Mutating a minibinder against a heme-binding protein from Cytophagales

Target sequence, possibly one domain of the protein: MTLSNPFLLINALICVTTLAQAQVRTTYQLTQESCKKIAAASIKYAVDNAAPGGSVAIVDAGGHLLYLERMDGTFAQAAEVSYQKARSAALFKKETKGFEDNINGGRFALTTVGPVMLQGGFPILYKGEVIGAIGVSGAKTADQDTEIAKAGASTKLD

Starting binder sequence: SLTDEEFEKLLQQNLKQLKKEGATDEILEEFKKYFRDVYEQNPQINSSEGRYFSIKFYKKKML

The predicted pose of the binder on its target:
Amino acid sequence: MTLSNPFLLINALICVTTLAQAQVRTTYQLTQESCKKIAAASIKYAVDNAAPGGSVAIVDAGGHLLYLERMDGTFAQAAEVSYQKARSAALFKKETKGFEDNINGGRFALTTVGPVMLQGGFPILYKGEVIGAIGVSGAKTADQDTEIAKAGASTKLD
Amino acid sequence: SLTDEEFEKLLQQNLKQLKKEGATDEILEEFKKYFRDVYEQNPQINSSEGRYFSIKFYKKKML
């Protein structure tokens, strides 16, 4: 005799469609090992592409400093500038080049926003999530700052 | 590092913007000296770092 009570099947389906929303979730975080690997990739790129110097800063998703390496011969203020670019990329979860392009295009009001709106910051992604950011200053051009940041951000994380 | 032409273009852009924001002639002359000193002391900086110093001046003198 086959099961003939479709009402039990309908009730089971209704129970399956009830979903609860979590109030907290886990997140990924960069480690010091990962920061060193990312920074090394950026510095290798800078050397391979004849940058006169570079300062590399890596922040967590909240924009707090995790790692900073200023290459020998790089002007000292580049350490602070690289950190501020990394912070902006983390807080806005996007590359900072667009912000500076807008300022140069006449949107000066962006200079009054609290975070530094200058190119050279790039988000670090893991499994589609922004888990931190890198910022670079002290290269030959502002565009090279961005390329050095991208080189580090492209590091595969396991 | 900026060429002399790139430096002058960036300087004029900043002066025009400062004037638009209400800077007095005294502040404009102070900026010229400040911005030139920044590049003389830091000849290797690029335009993004130059912009960082100009924004720092703006926040100190205009806000």
């Amino acid at each position: 005799m086959t099961l003939s009570n479709p009402f039990l099947l309908i009730n089971a389906l209704i129970c399956v469609t009830t979903l609860a929303q979590a109030q907290v979730r886990t997140t990924y975080q960069l480690t010091q090992e990962s920061c060193k690997k990312i920074a090394a990739a950026s510095i290798k790129y800078a050397v391979d592409n004849a940058a006169p110097g570079g300062s590399v800063a890596i922040v967590d998703a909240g924009g707090h400093l995790l790692y900073l390496e200023r290459m020998d011969g790089t002007f000292a203020q580049a350490a602070e500038v690289s950190y501020q670019k990394a912070r902006s990329a983390a807080l806005f979860k996007k590359e900072t080049k667009g912000f500076e392009d807008n300022i140069n295009g006449g949107r000066f009001a962006l200079t009054t926003v609290g975070p530094v709106m200058l190119q050279g910051g790039f988000p670090i992604l893991y499994k589609g999530e922004v888990i931190g950011a890198i910022g670079v200053s002290g290269a030959k051009t502002a565009d090279q700052d961005t390329e050095i940041a991208k080189a580090g951000a492209s590091t595969k994380l396991d | 590092s900026l060429t002399d032409e790139e430096f002058e273009k960036l300087l004029q852009q900043n002066l025009k913007q400062l004037k638009k924001e209400g800077a007095t002639d005294e502040i404009l002359e102070e900026f010229k000296k400040y911005f030139r000193d920044v590049y003389e002391q830091n000849p290797q900086i690029n335009s993004s770092e130059g912009r960082y110093f100009s924004i720092k001046f703006y926040k100190k003198k205009m806000l």

The site on the target combines nonpolar surfaces, around Phe75 and around Phe108 and Leu118, with a polar cluster of Lys85, Glu100, Ser137 and Asp145. The 63-residue binder meets it mainly through helix 3 and the preceding loop, while helix 1 reaches target Phe108. All structures here are computed, and every statement about binding rests on a prediction rather than a measurement.

1. The first mutant combines I45N, E49H and I55Q. In the starting binder, Ile45 and Glu49 lie against target Phe75, Glu49 hydrogen-bonds to target Ser137 and the Gly138 backbone, and Ile55 touches target Thr111. Predicted binding is reduced, so the starting design remains the current lead. No reliable pose emerges, but making two nonpolar contacts polar while replacing a hydrogen-bonding carboxylate is plausibly costly.

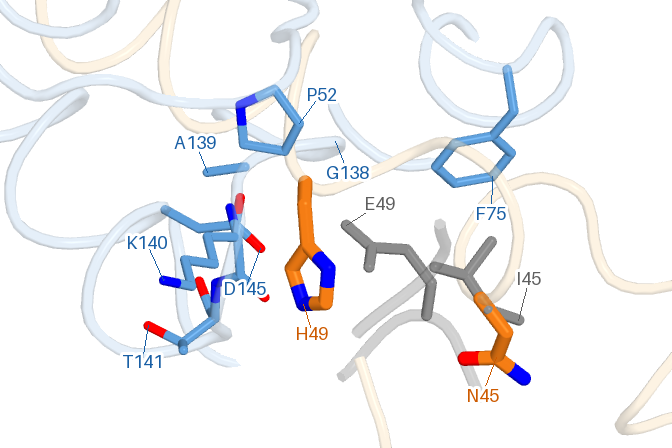
E49H and I45N are overlaid on the starting pose near target Phe75, Gly138 and Asp145, with old side chains gray, new ones orange and target residues blue. These views use one predicted model apiece and draw its polar contacts as dashes; the text follows the consensus of the predictions, so the two can differ.

2. E49D shortens the binder's acidic side chain beside target Phe75, Ser137 and Gly138, close to the like charge of Asp145. This is predicted to strengthen binding and is carried forward. Asp49 keeps those contacts and adds a salt bridge to target Lys85, although binder Tyr52 leaves target Leu118. The shorter side chain probably seats the carboxylate more comfortably.

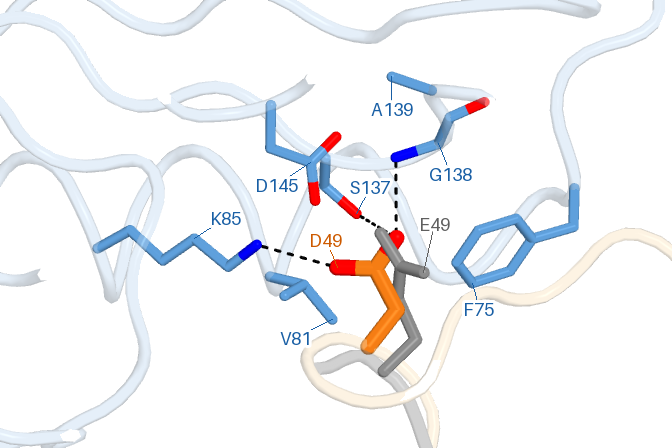
E49D is shown with target Phe75, Lys85, Ser137 and Asp145.

3. Next come S1D, Q17M and R51N. Binder Ser1 shares a backbone hydrogen bond with target Lys140, Gln17 touches target Phe108, and Arg51 pairs with target Glu100 while contacting Asn104 and Leu118. The mutant is predicted to weaken binding and is dropped. Met17 reaches target Ile103 as well as Phe108, but Asp1 only grazes Lys140, and Asn51 trades the salt bridge for a hydrogen bond. Binder Asp49 also loses its bridge, so poorer charge pairing may contribute.

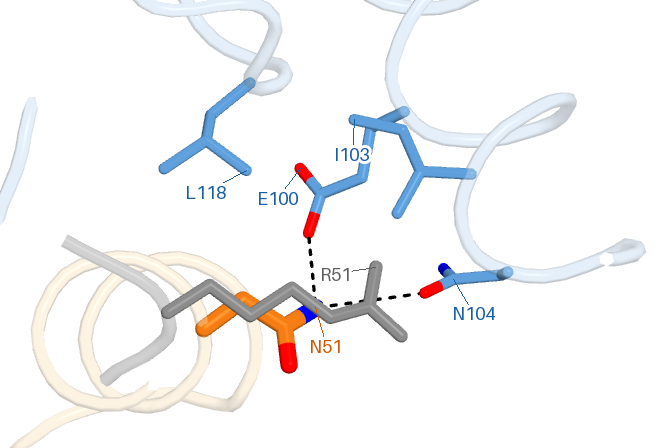
R51N is shown with target Glu100, Asn104 and Leu118.

4. I45V, N46V and Y58Q alter the loop and helix 3. Binder Ile45 rests on target Phe75 and Tyr58 on target Thr112, while Asn46 hydrogen-bonds to target Asp145 and the backbone of Ala139 and Thr141. Predicted binding is greatly reduced, and the current lead stands. The mutant cannot be placed with confidence. Valine's side chain cannot make asparagine's hydrogen bonds, which is one likely cost among the three changes.

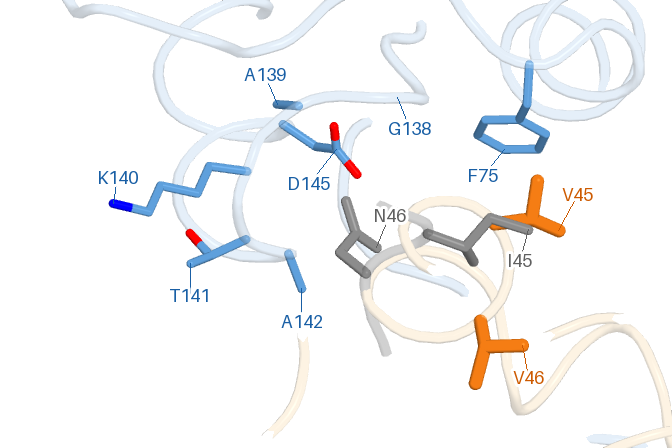
N46V and I45V are overlaid on the earlier pose near target Phe75, Ala139, Thr141 and Asp145.

5. This mutant carries K16M, R51H and S54G. Of the old residues, only Arg51 steadily touches the target, at Glu100, Asn104 and Leu118. The set is predicted to boost binding greatly and becomes the current lead. His51 keeps the Asn104 hydrogen bond and nestles among target Glu100, Phe108 and Leu118, while helix 1 gains contacts with target Phe108, Ala109 and Thr112. Binder Asp49 loses its Lys85 bridge and Gly138 bond. A compact ring with glycine nearby may allow closer packing, though no single mutation can be credited.

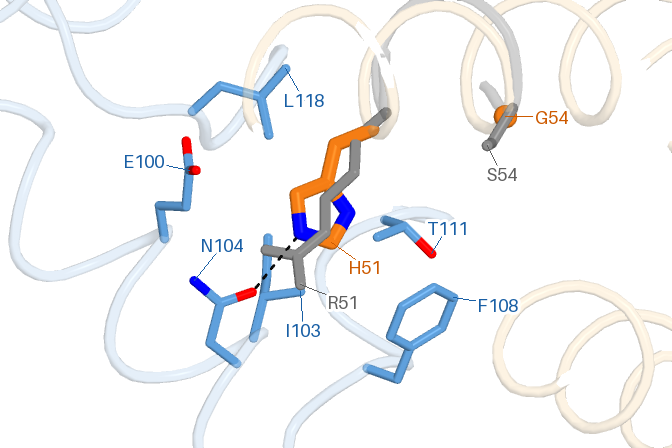
R51H and S54G are shown with target Glu100, Asn104, Phe108 and Leu118.

6. S1D, H51R and Y52F change the binder's terminus at target Lys140, the new histidine beside target Phe108, and the tyrosine lying on target Val81 and Val116. They are predicted to destabilize the complex severely and are discarded. With no dependable pose, I can only suggest that arginine undoes the histidine's packing.

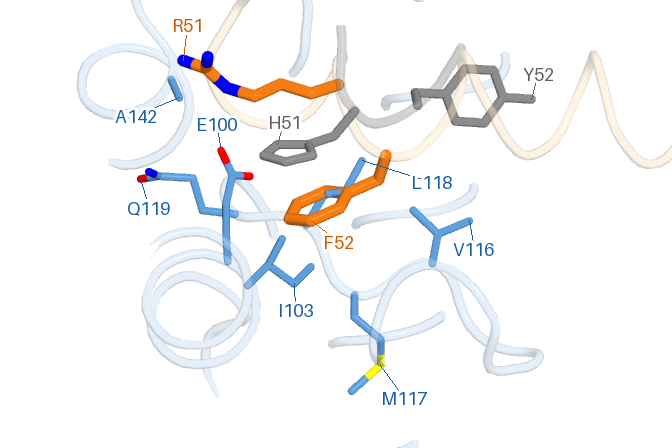
H51R and Y52F are overlaid on the earlier pose near target Glu100, Val116 and Leu118.

7. Q17Y, S48N and F53S follow. Binder Gln17 touches target Phe108, Ala109 and Thr112, Ser48 hydrogen-bonds to target Lys85, Glu100 and the Gln119 backbone, and Phe53 covers target Phe75 and Gln77. Predicted binding is sharply reduced, and none is kept. The pose is uncertain, but asparagine may crowd the serine's niche, and Ser53 offers little nonpolar surface.

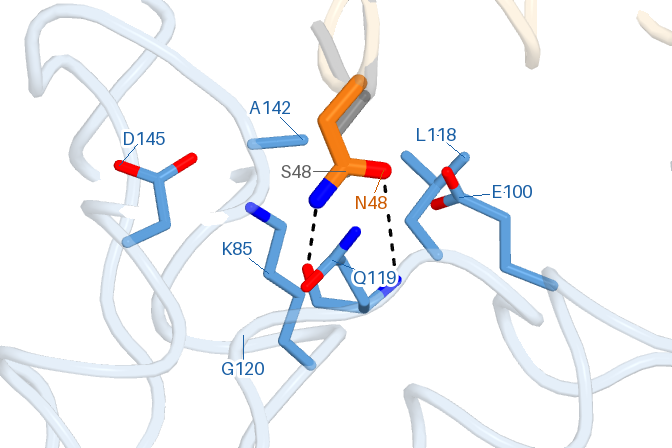
S48N is shown with target Lys85, Glu100 and Gln119.

8. Q17M, I55L and K56E replace the binder's glutamine beside target Phe108, its isoleucine on target Thr111 and Leu118, and its lysine bonded to target Gln77. The mutant is predicted to diminish binding greatly and is set aside. Met17 shifts to target Thr111, Leu55 makes only glancing contact, and Glu56 has no steady partner. Looser packing and the lost hydrogen bond probably both matter.

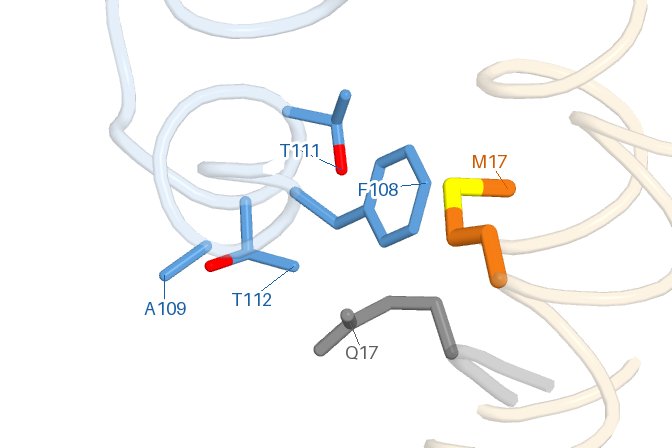
Q17M is shown with target Phe108, Ala109, Thr111 and Thr112.

9. D49E restores glutamate where the binder's aspartate touches target Phe75 and bonds to Ser137. This alone is predicted to weaken binding greatly, so Asp49 stays. Glu49 regains the bond to target Gly138 but leaves Phe75, and binder Gln17 and Lys59 lose contacts farther away. Since the current lead lacks the Lys85 bridge, aspartate's advantage probably lies in its length.

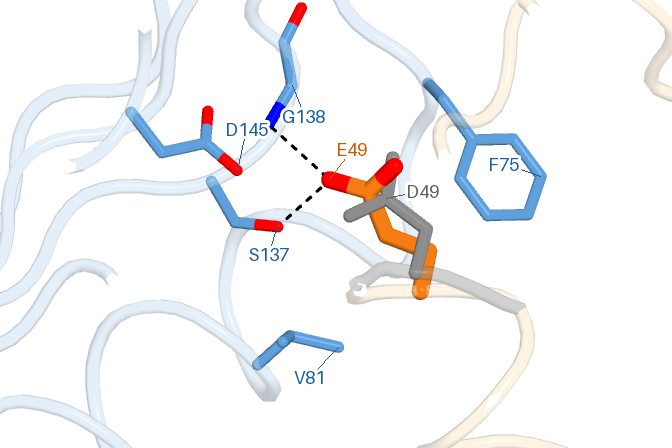
D49E is shown with target Phe75, Ser137, Gly138 and Asp145.

10. R36Y changes a binder residue on helix 2 that has no lasting target contact. Predicted binding is improved, and the mutant becomes the current lead. Tyr36 does not engage the target either, so the contacts leave the gain unexplained.

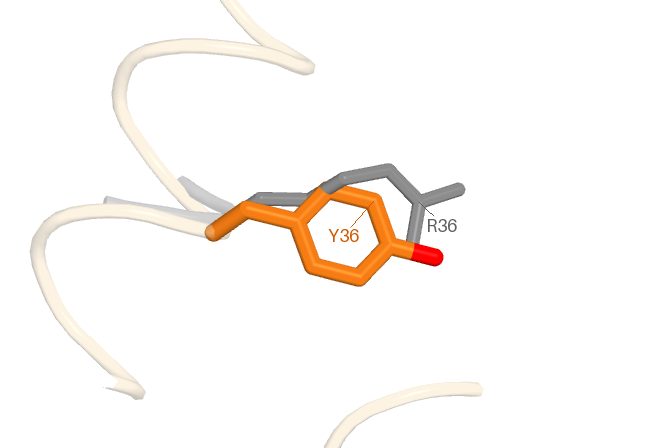
R36Y is shown with no target residue near enough to draw.

11. S48T, H51R and K60E alter the binder's serine bonded to target Lys85, Glu100 and Gln119, its histidine against target Phe108 and Leu118, and a lysine with no steady partner. Together they are predicted to diminish binding and are not retained. Of the serine's hydrogen bonds, Thr48 keeps only that to Glu100, while Arg51 bonds to target Asn104 without the ring's packing. Both larger side chains seem to fit less well.

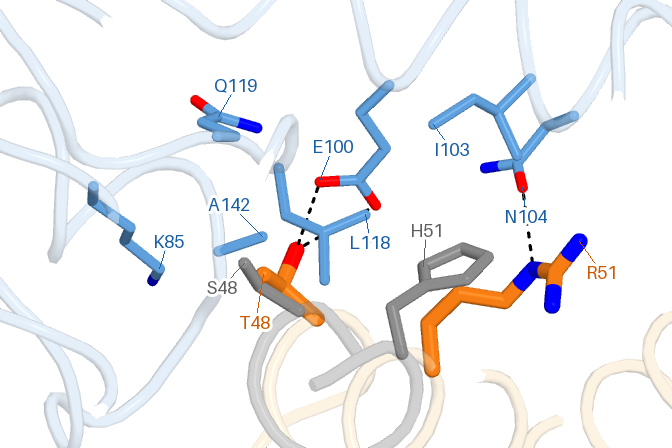
S48T and H51R are shown with target Lys85, Glu100, Asn104 and Leu118.

12. E40D shortens a binder side chain on helix 2 that makes no persistent target contact. It is predicted to destabilize the complex markedly, so Glu40 stays. Asp40 also remains off the interface. Binder Ser1 and Lys56 lose their hydrogen bonds, although Asp49 regains its bridge to target Lys85. Direct contacts do not explain this; aspartate's lower helix propensity might.

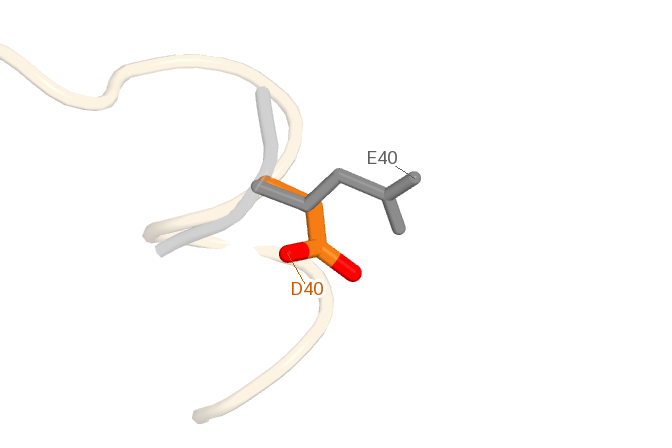
E40D is shown with no target residue within drawing range.

13. F53L, I55F and K59N all fall on helix 3. Binder Phe53 lies on target Phe75 and Gln77, Ile55 on target Thr111 and Leu118, and Lys59 bonds to the backbone of target Gly114. Predicted binding is heavily reduced, leaving the current lead in place. No trustworthy pose results. Positions 53 and 55 stay hydrophobic, so altered shape or the lysine's lost reach may be responsible.

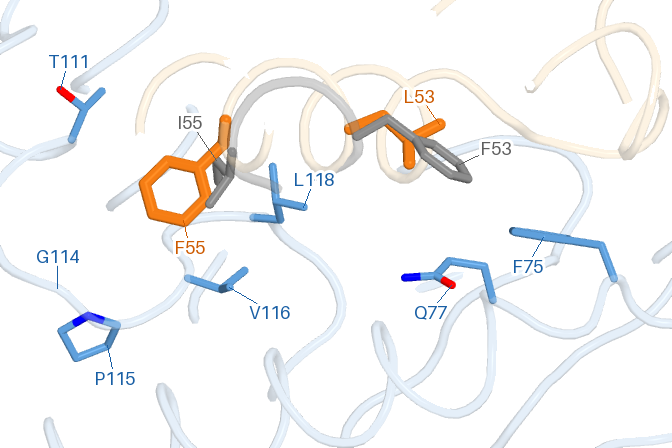
I55F and F53L are shown with target Phe75, Gln77, Thr111 and Leu118.

14. Y58S removes the binder ring resting on target Thr112. It is predicted to weaken binding severely, and Tyr58 is retained. The mutant's placement is unresolved, but the ring probably supplies packing that serine cannot, as may also be true of the earlier glutamine.

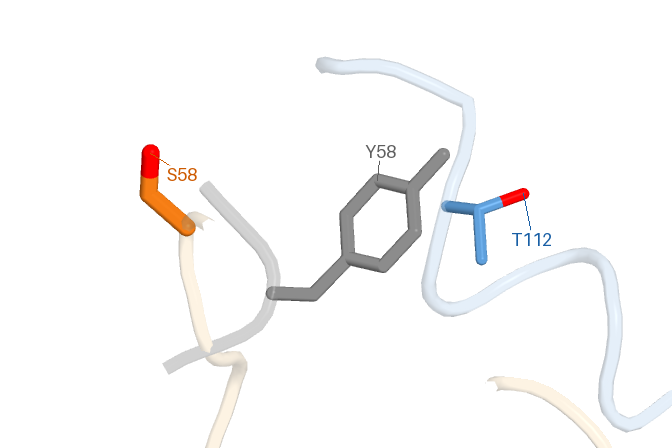
Y58S is overlaid on the earlier pose beside target Thr112.

15. S1T, N46F and S48T change three hydrogen-bonding binder residues: Ser1 at target Lys140, Asn46 at target Ala139, Thr141 and Asp145, and Ser48 at target Lys85, Glu100 and Gln119. The mutant is predicted to diminish binding greatly and is dropped. The binder adopts a different pose, with none of the new residues in steady contact. Phenylalanine's bulk and lack of polar groups may help dislodge the loop.

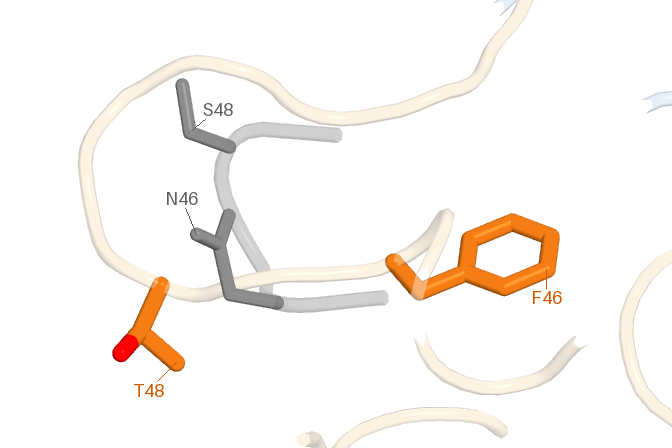
N46F and S48T are shown with the old binder overlaid on the new pose and no target residue close enough to draw.

16. Q13R, N14H and Y39R replace two helix 1 residues touching target Phe108 and a helix 2 tyrosine with no steady target contact. The combination is predicted to stabilize the complex and is kept. Binder Arg13 and His14 both lie against Phe108, and His14 adds target Thr111, while Gln17 leaves target Ala109. Arg39 stays off the interface. Better coverage around Phe108 is a plausible reason, though the mutations are not tested separately.

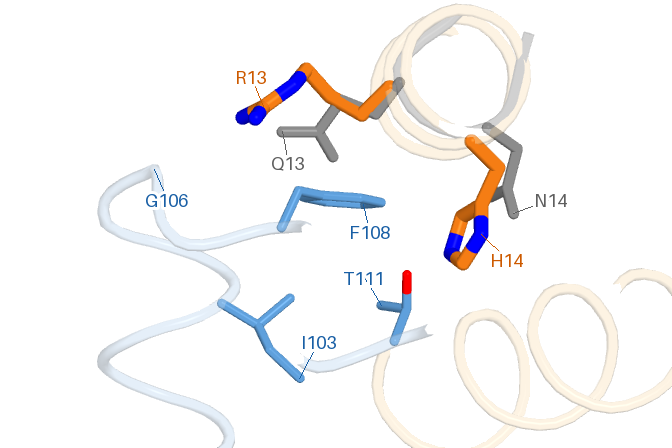
Q13R and N14H are shown with target Ile103, Phe108 and Thr111.

This last mutant is the best design overall, with predicted binding greatly improved over the start. It carries Q13R, N14H, K16M, R36Y, Y39R, E49D, R51H and S54G.

Final binder sequence: SLTDEEFEKLLQRHLMQLKKEGATDEILEEFKKYFYDVREQNPQINSSDGHYFGIKFYKKKML

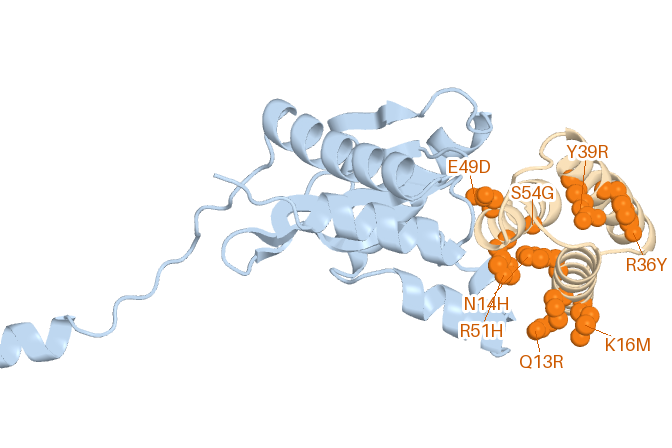
The final complex is shown with the target pale blue, the binder pale orange and side chains that differ from the start as orange spheres.

At the target's polar cluster, the predictions favor short hydrogen-bonding side chains on the binder: Asn46, Ser48 and Asp49. Around these they favor rings and well-fitted nonpolar groups, with Ile45 and Phe53 on target Phe75, His51 between target Phe108 and Leu118, Tyr52 on target Val81 and Val116, Ile55 on target Thr111, and Tyr58 on target Thr112. Binder Arg13, His14 and Gln17 cover target Phe108, while Lys56 and Lys59 reach target Gln77 and Gly114. Among these interface choices, only Asp49 and Tyr58 are supported by single mutations.

The predictions argue against enlarging binder positions 46, 48 and 49, returning arginine to 51, or replacing the packing residues with small polar ones. They also favor Tyr36 and Glu40 on helix 2, so a position without target contacts should not be assumed free to change.